# Fitting a minibinder to acyl-CoA thioesterase II

The site on this Streptosporangiales acyl-CoA thioesterase II posed a problem of mixed chemistry. Hydrophobic side chains lay among arginines, acidic residues and exposed backbone, so a binder had to cover nonpolar surface while finding partners for the polar groups it took out of water. Every structure and outcome described here came from computation, and none was measured in an experiment.

Target sequence: MRATSREAWRYRMGIVADLASALDLERLGANRFRGDSVDSPERDVVFGGQLIGQCAVAAARGEPAAGKRVKTVHALFARTASKAHPIDFEVEFLHAGRTMASATVTVTQGGRLCARAMALLTTADDDLIRHAAPMPDVEPPEALEPVTDPYVGRELRVAGGADLNGSSTPGGAGPSAAASADSTELSVWTRMPGAAPASSAEPAIAQAMLAHASAGFLIGAAMRPHPELTIADAHDKFSTGILGHSVTFHEEADVSDWILLAHESPYAGRGRSYGRGHAFARDGRLVASFAQDAIIRSFATRPGAEGGRRGKASVL

Starting binder sequence: MVYSPYFGREITLEEALEKVEEDPDFLRDFFGGSEPFSYAFLSEERKERFRAYSEFFRELMELIFKRR

The predicted pose of the binder on its target:
């Protein structure tokens, strides 16, 4: 049975509600929380964008956070988490004053450390100085073809003729191959229609959804000028994974409307990649900035890990 | 058992469980860390293999949590 456009939209709304539910942590104590994961049949590993979003919510719901909003969150990822088990978040405030607070969030699953984040929270003050980088000059989302969303029921449109995944056959039905092969720049329009009930009721939920969106495309951006590798070969021919991600929130954003994620990767090397970007509201306001460290490395073994490992990938 | 490109051979759940205790990076290196954003773009053949890895990972995590 094939869904109509209206029925497909309702399906995507249900998946956004699953993300909103995962971000709506259960309180277990004064500064202890528990969350579930977005259900995806293709994948048991928890996406780091979910974890950093959940950390932002945990920090915002901590007791001395009252009257403040998350300003910056930075997470380091230690161990892979399974979506089949609940995830625990423990918040410890380092300081809390009239206008600012800072906290750590320790993320565990089954007693094992998965991640640790630091969060800065602040009130808003009147401007003394004000400026922002301009939004890139890209096509509006209505002029672009939709792209299949791999994880949540969000809409994606890729600007500038770029391809999110180079696995498309040349000359196929996929996006145009007009994008520059030497560029790591990647601009993606995204929105989560149906986020508004939860994201409007609690600013931390909107922030968490934005953090989630900011984490998904930077490894791909780093790989764009390296056509001999494709992300489709990850964990078969080479290893990828987020090591750390940070988001700084500048302005409130409506994640149910179009947000432009403008990415670049100014460095990859030594089995690592570094990427960064900005999120812009449709009206051009710079609403957040983000950065990410990741691994992109061969399975070339460390001495002592597995002696004599050689050969090519075998057929299953 | 599942083939592991990290080891260049098939491994059992028992071998994987021992490696988890020895090497904190093992799960990330073999099963992925926190970001393969392009998973939905994999060929159907690759998705089927990844499902086998995910089932193995799920069983491994069940063993890890039960041993607590």
């Amino acid at each position: 049975m094939r869904a109509t456009s209206r029925e497909a939209w309702r399906y995507r709304m249900g998946i956004v509600a699953d993300l909103a539910s995962a971000l709506d942590l259960e309180r277990l104590g004064a500064n202890r929380f528990r969350g579930d994961s977005v259900d995806s049949p293709e994948r048991d590993v928890v996406f780091g964008g979910q974890l950093i979003g959940q950390c932002a919510v945990a920090a915002a719901r901590g007791e001395p956070a009252a009257g403040k909003r998350v300003k910056t969150v930075h997470a380091l990822f230690a161990r892979t988490a399974s979506k089949a088990h609940p995830i625990d978040f423990e918040v410890e405030f380092l300081h809390a004053g009239r206008t600012m607070a800072s906290a750590t969030v320790t993320v565990t699953q089954g007693g094992r450390l998965c991640a640790r984040a630091m969060a800065l929270l602040t009130t808003a003050d009147d401007d003394l100085i004000r400026h922002a980088a301009p939004m890139p000059d890209v096509e509006p989302p209505e002029a672009l073809e939709p792209v299949t969303d791999p994880y949540v029921g969000r809409e994606l449109r890729v600007a500038g003729g770029a391809d999110l995944n180079g696995s498309s056959t040349p000359g196929g039905a996929g996006p145009s191959a007009a994008a520059s092969a030497d560029s790591t720049e990647l601009s993606v329009w995204t929105r989560m229609p149906g986020a508004a009930p939860a994201s409007s009721a609690e600013p931390a939920i909107a922030q968490a959804m934005l953090a989630h969106a900011s984490a998904g495309f930077l490894i791909g951006a780093a790989m764009r000028p390296h056509p001999e590798l494709t992300i489709a070969d990850a964990h078969d021919k080479f290893s990828t994974g987020i090591l750390g991600h940070s988001v700084t929130f500048h302005e409130e954003a409506d994640v149910s409307d179009w947000i432009l994620l403008a990415h670049e990767s100014p460095y990859a090397g030594r089995g690592r990649s570094y990427g960064r970007g900005h999120a812009f509201a449709r009206d051009g306001r710079l609403v957040a900035s983000f950065a990410q460290d990741a691994i992109i490395r061969s399975f070339a073994t460390r001495p002592g890990a597995e002696g004599g490992r050689r050969g090519k990938a075998s057929v299953l | 058992m599942v083939y592991s490109p990290y080891f260049g051979r098939e491994i059992t759940l028992e071998e994987a469980l021992e490696k988890v205790e020895e090497d904190p990076d093992f799960l990330r290196d073999f099963f992925g860390g926190s970001e393969p954003f392009s998973y939905a773009f994999l060929s159907e053949e690759r998705k089927e293999r990844f499902r086998a890895y995910s089932e193995f990972f799920r069983e491994l995590m069940e063993l890890i949590f039960k041993r607590r």

In the starting model, the 68-residue binder made polar contacts through R28 and D29 in its second helix. The following loop and third helix reached the hydrophobic surface around target L164 and F217, while the long fourth helix ran from target D236 past D44 to H85.

## Trial 1: F37M

Binder F37, in the third helix, rested against target L164, G216, F217 and G220. With methionine there, predicted affinity was about the same, and the starting design remained the running best. M37 kept only the contact with target F217, which suggested that the ring's broader coverage was not essential.

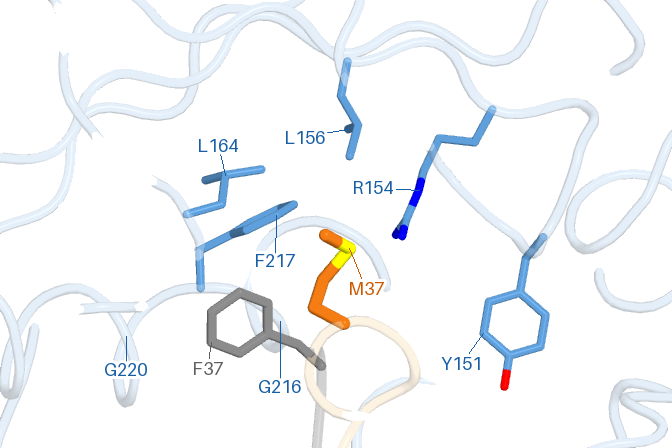
F37M near target L164, G216 and F217, with the old side chain in gray, the new one in orange and target residues in blue. Here and below, any dashes link polar atoms that lie close in one sampled model; the description keeps to bonds found in a majority of the models.

## Trial 2: G8E

Binder G8, in the second strand, had no steady contact with the target. Glutamate left predicted affinity essentially unchanged and was not kept. It only grazed target S314, apparently finding no useful partner for its charge.

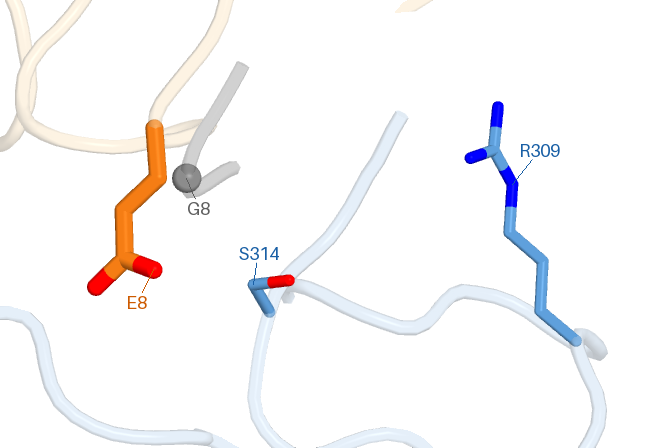
G8E with target R309 and S314.

## Trial 3: S38F/R46K

Binder S38, in the third helix, just reached target I231. R46, in the binder's fourth helix, hydrogen-bonded to the backbone of target A232 and A234 and lay against D236. Predicted affinity increased, and the pair entered the running best.

F38 spread across target L164, F217 and I231, a nonpolar patch well suited to a phenyl ring. K46 retained the bond to target A232 and formed salt bridges with D233 and D236. The binder also shifted, gaining backbone hydrogen bonds from its G32 and G33 to target R43 and H235, respectively. Burial, charge pairing and the new pose could all have contributed, and neither substitution was tested alone.

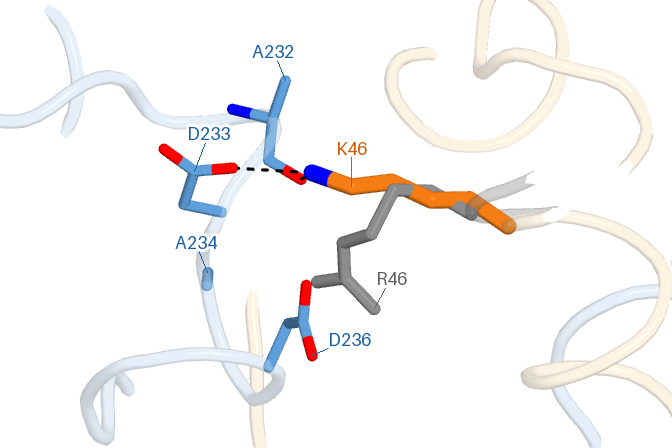
R46K with target A232, D233, A234 and D236.

## Trial 4: F65L

Near the end of the fourth helix, binder F65 touched target H85, Q109, G110 and R112. Leucine increased predicted affinity and was carried forward. It kept all those neighbors except G110. Elsewhere, target R43 gained a hydrogen bond to the backbone of binder S34 and lost one to binder Y39. A smaller side chain may have let the helix settle more comfortably on this polar surface, though the local contacts gave no clear explanation.

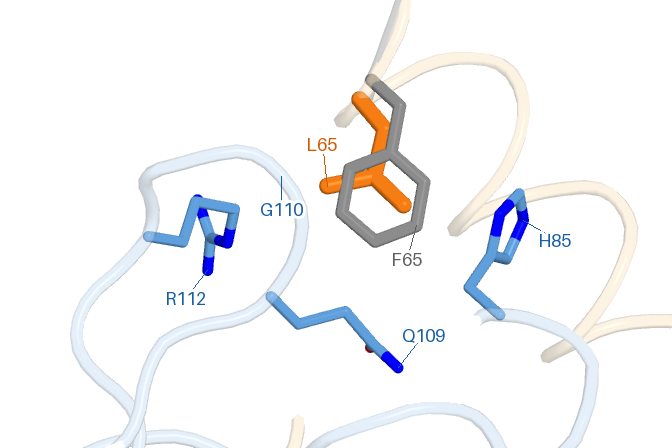
F65L with target H85, Q109, G110 and R112.

## Trial 5: F7E/E35D

Binder F7 sat in an early loop without a steady target contact. E35, in the loop before the binder's third helix, touched target F47 and G216 and formed a salt bridge with R154, close to the like charge of D149. The pair decreased predicted affinity and was dropped.

E7 found no partner, and D35 preserved the glutamate's contacts. The losses lay elsewhere: binder R28 left target I295, and binder D29 and S34 lost backbone hydrogen bonds to target H235 and R43. The cost therefore seemed indirect, and this trial alone could not assign it to either substitution.

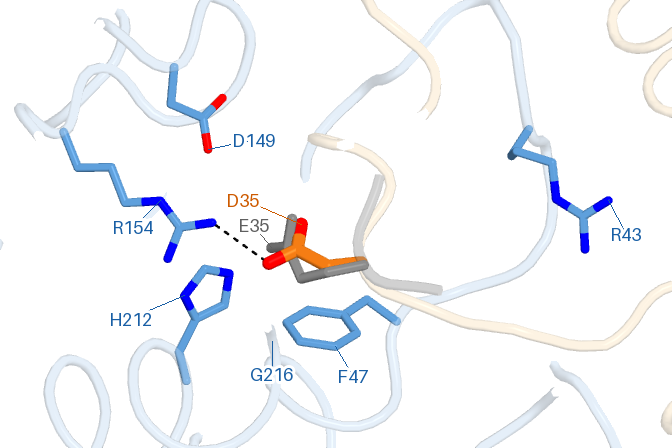
E35D with target F47, D149, R154 and G216.

## Trial 6: E35F/F41T

Binder E35 held its salt bridge with target R154, while binder F41, in the third helix, leaned on target V147. Replacing both brought a large decrease in predicted affinity, so the running best stood. F35 lay against different target residues, I231, A234, H235 and T240, and T41 made no lasting contact. Giving up a charge pair and a hydrophobic contact together probably outweighed the new packing.

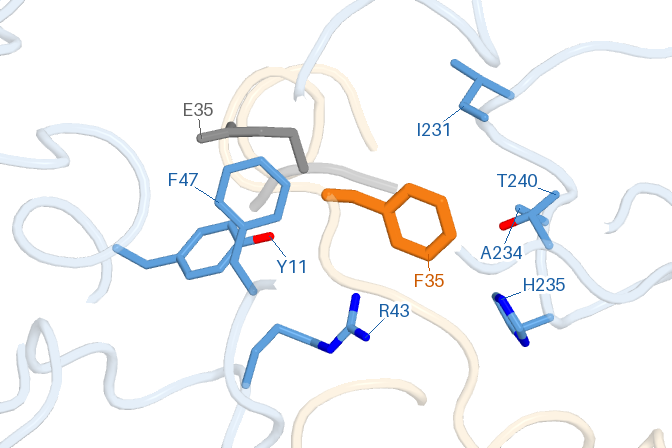
E35F with target F47, I231, A234, H235 and T240.

## Trial 7: K19R/E35R

Binder K19, in the first helix, had no stable target contact, and binder E35 sat near both target D149 and R154. With arginine at both positions, predicted affinity decreased, and neither was kept. R19 hydrogen-bonded to the backbone of target E306. R35 touched target I231 and formed no salt bridge with D149. Loss of the pairing with target R154 was a plausible cause, although the charge reversal was not isolated.

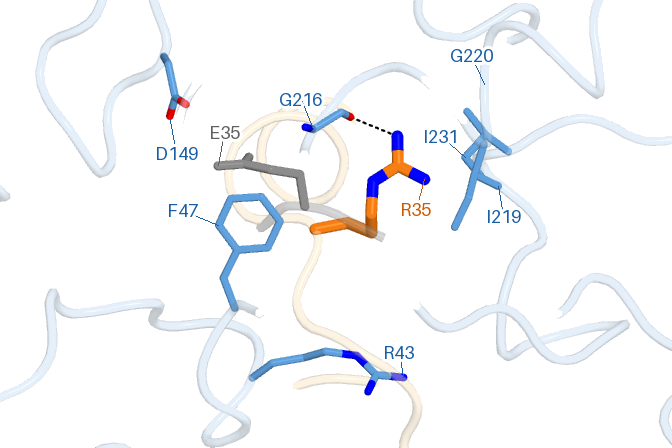
E35R with target F47, D149, G216 and I231.

## Trial 8: F7E

Binder F7, which lacked a steady target partner, was now replaced on its own. Predicted affinity decreased, and phenylalanine stayed. E7 merely brushed target R302, while binder P5 lost its contact with target D236, and binder R28 and D29 suffered the same losses as in trial 5. F7E was thus enough to account for that earlier result. The ring may have supported the binder's own structure, positioning residues that did touch the target.

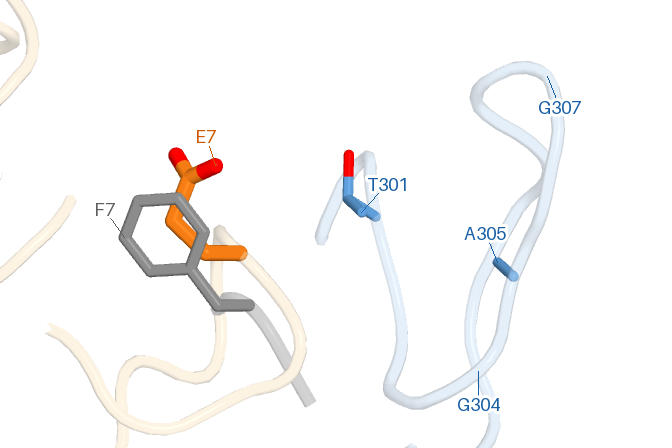
F7E with target T301, G304, A305 and G307.

## Trial 9: F50K/I64D

Both binder positions lay in the fourth helix, F50 against target E42 and H235, and I64 against target R112. Making them charged decreased predicted affinity, and the running best was retained.

K50 hydrogen-bonded to the backbone of target A234, and D64 formed salt bridges with target R79 and R112, but binder F30 lost its backbone bond to target H235. The new polar contacts may not have repaid the lost packing and the cost of stripping water from the charges.

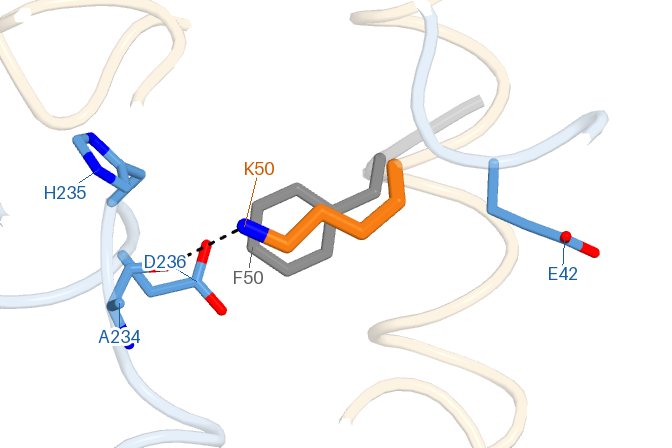
F50K with target E42, A234, H235 and D236.

## Trial 10: F50Q

Here binder F50 alone was changed, trading the ring beside target E42 and H235 for a neutral amide. The result was a decrease in predicted affinity, and Q50 was discarded. It made only glancing contact with target E42, A234 and H235. Binder F30 again lost its bond to target H235, and binder E35 lost its salt bridge with target R154. Taken with the lysine variant, this suggested that the ring's bulk helped seat the surrounding interface.

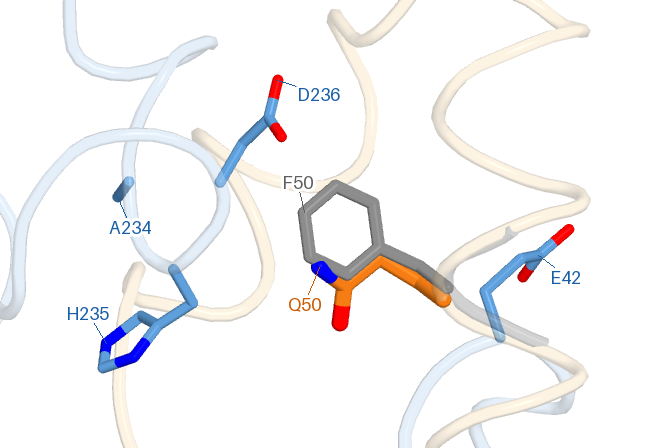
F50Q with target E42, A234, H235 and D236.

## Trial 11: Y6F/F31Y

Binder Y6, in the early loop, lay on target F299, and binder F31, in the second helix, lightly touched target R43, V45 and H235. Removing a hydroxyl from one ring and adding one to the other decreased predicted affinity, so both were left behind. Y31 settled against target V45 and bonded to R43 through its own backbone, whereas F6 left target F299 and only skimmed R302. The lost aromatic contact may have been the cost, but the two effects could not be separated.

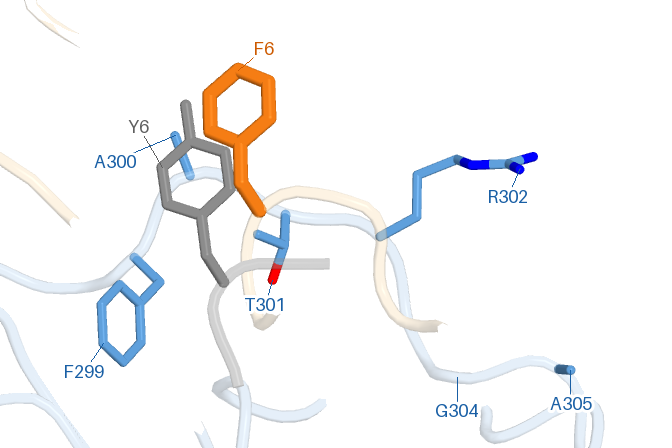
Y6F with target F299, A300, T301 and R302.

## Trial 12: G32W/F57V

The backbone of binder G32, in the loop after the second helix, hydrogen-bonded to target H235. Binder F57, in the fourth helix, covered target D44, V45, T80, A81 and S82. Predicted affinity decreased sharply, and the running best was unchanged.

W32 touched target H235 without the hydrogen bond, and V57 reached only target D44. The binder moved, and its D29 and F30 lost their backbone bonds to the target. Crowding a tight glycine loop and shrinking a broad contact could each have done harm.

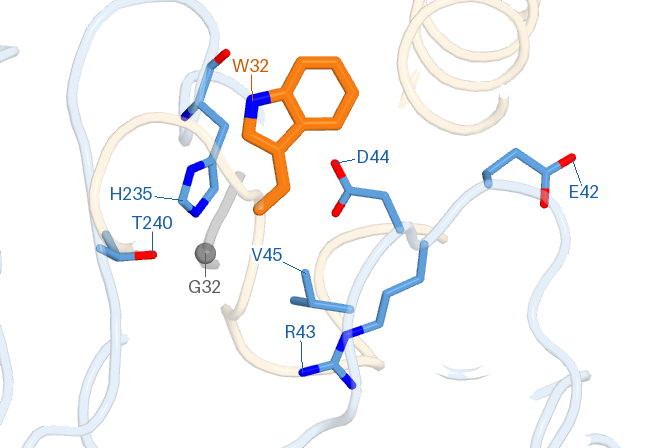
G32W with target R43, V45, H235 and T240.

## Trial 13: P24E/E35D

Binder P24, in the second helix, had no steady target contact, and binder E35 was still paired with target R154. This combination increased predicted affinity and became the running best.

E24 formed a salt bridge with target R79, and the neighboring binder D25 gained one with target R297, although binder K46 lost its bridge to target D236. D35 kept the same partners as glutamate. The contacts pointed toward position 24, where an acid complemented a basic part of the target, but neither substitution was tried alone.

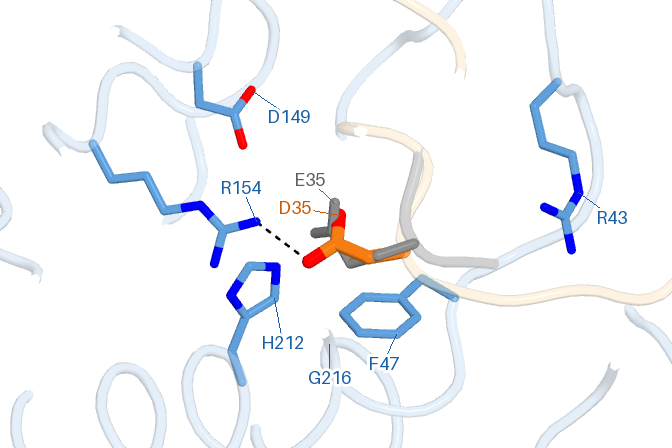
E35D with target R43, F47, D149 and R154.

## Trial 14: S34M

Binder S34, a loop residue, hydrogen-bonded to target R43 through its backbone. Predicted affinity held about level with methionine, so serine remained. M34 preserved that bond, as a backbone interaction can survive a change of side chain, and added contacts with target I219, I231 and T240. Why the extra packing brought no benefit was unclear.

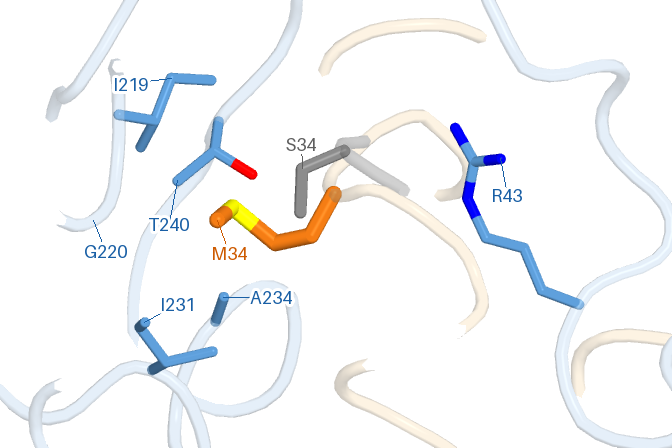
S34M with target R43, I219, I231 and T240.

## Trial 15: E24L

Binder E24 formed the salt bridge with target R79. Leucine caused a large decrease in predicted affinity and was not adopted. L24 still lay against target R79 but could not pair with its charge. The binder changed position, and its D25 lost the bridge to target R297 while its D29 lost the backbone bond to target H235. This supported a role for the acid at position 24. Proline had also lacked that charge, however, so the rearrangement with leucine may have added its own penalty.

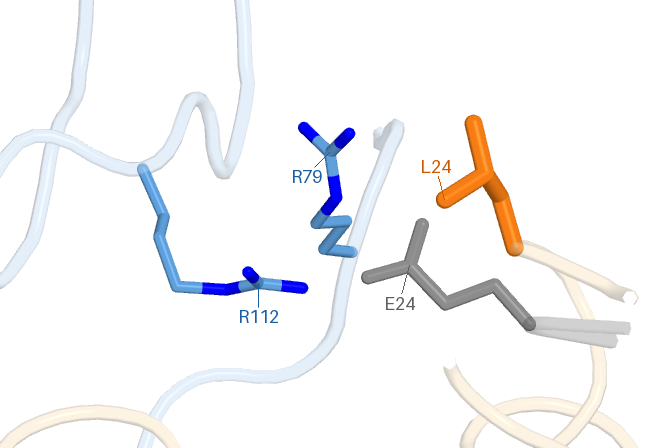
E24L with target R79 and R112.

## Trial 16: F41Y

In the running best, binder F41 now rested on target P150. Tyrosine made no appreciable difference to predicted affinity and was not kept. Y41 hydrogen-bonded to the backbone of target T148 and touched N165, apparently an even exchange for the proline contact.

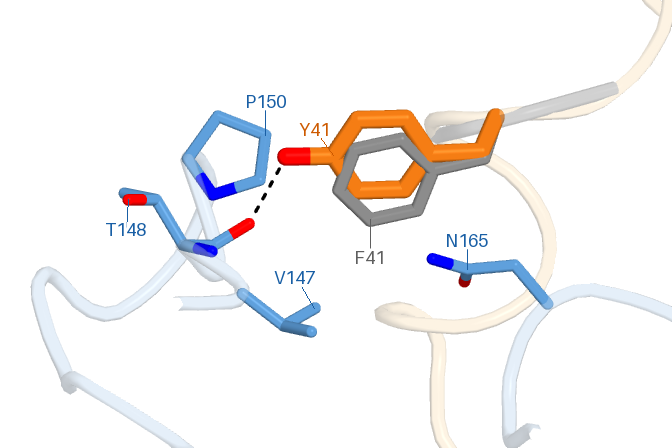
F41Y with target V147, T148, P150 and N165.

## Trial 17: F37L/Y39H

In the binder's third helix, F37 now contacted target V147, D149, L156 and L164, and Y39 lay against target R43 and hydrogen-bonded to it. Predicted affinity stayed much the same, leaving the running best in place. L37 touched target D149, L156 and F217, while H39 stayed against target R43 without the hydrogen bond. Binder D25 also lost its bridge to target R297, so neither polar interaction appeared indispensable.

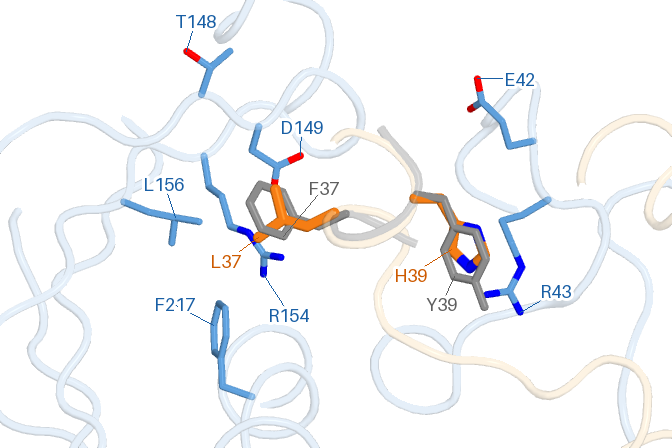
F37L/Y39H with target R43, D149, L156 and F217.

## The final design

The overall best was the design from trial 13, carrying P24E/E35D/S38F/R46K/F65L. Its predicted affinity showed a large increase over the start, and its interface was modelled with confidence.

Final binder sequence: MVYSPYFGREITLEEALEKVEEDEDFLRDFFGGSDPFFYAFLSEEKKERFRAYSEFFRELMELILKRR

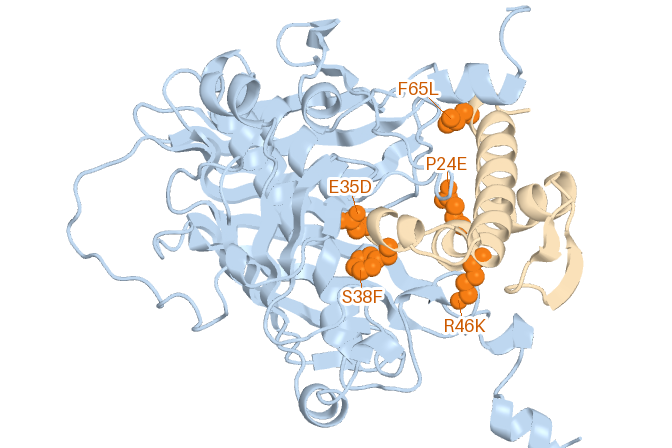
The whole final complex, with the target in pale blue, the binder in pale orange and the side chains that differ from the start as orange spheres.

## What this target wants from a binder

The predictions favored acids facing the target's arginines: glutamate at binder position 24 for target R79, and aspartate or glutamate at 35 for target R154. Binder R28 and D29, never varied, supplied further polar contacts, R28 to the backbone of target F77 and A78, and D29 to target H235, S239 and R297. Phenylalanine at binder 38, on target L164, F217 and I231, was favored jointly with lysine at 46, beside target D233.

Along the binder's fourth helix, the predictions favored phenylalanine at 50 and leucine at 65, with F57 and I64 providing further packing. The third helix allowed some latitude, accepting methionine at 37, leucine at 37 together with histidine at 39, and tyrosine at 41.

The clearest binder substitutions to avoid were E24L, F50Q and F7E, the last even though F7 had no steady target contact. Evidence from paired substitutions was less certain, but argued against removing the acid at 35, altering the rings at 6 and 31, or adding bulk at G32 while shrinking F57. Extra contacts alone did not reliably increase predicted affinity, and the favored designs preserved the backbone hydrogen bonds that held binder residues 29 to 34 against target H235 and R43.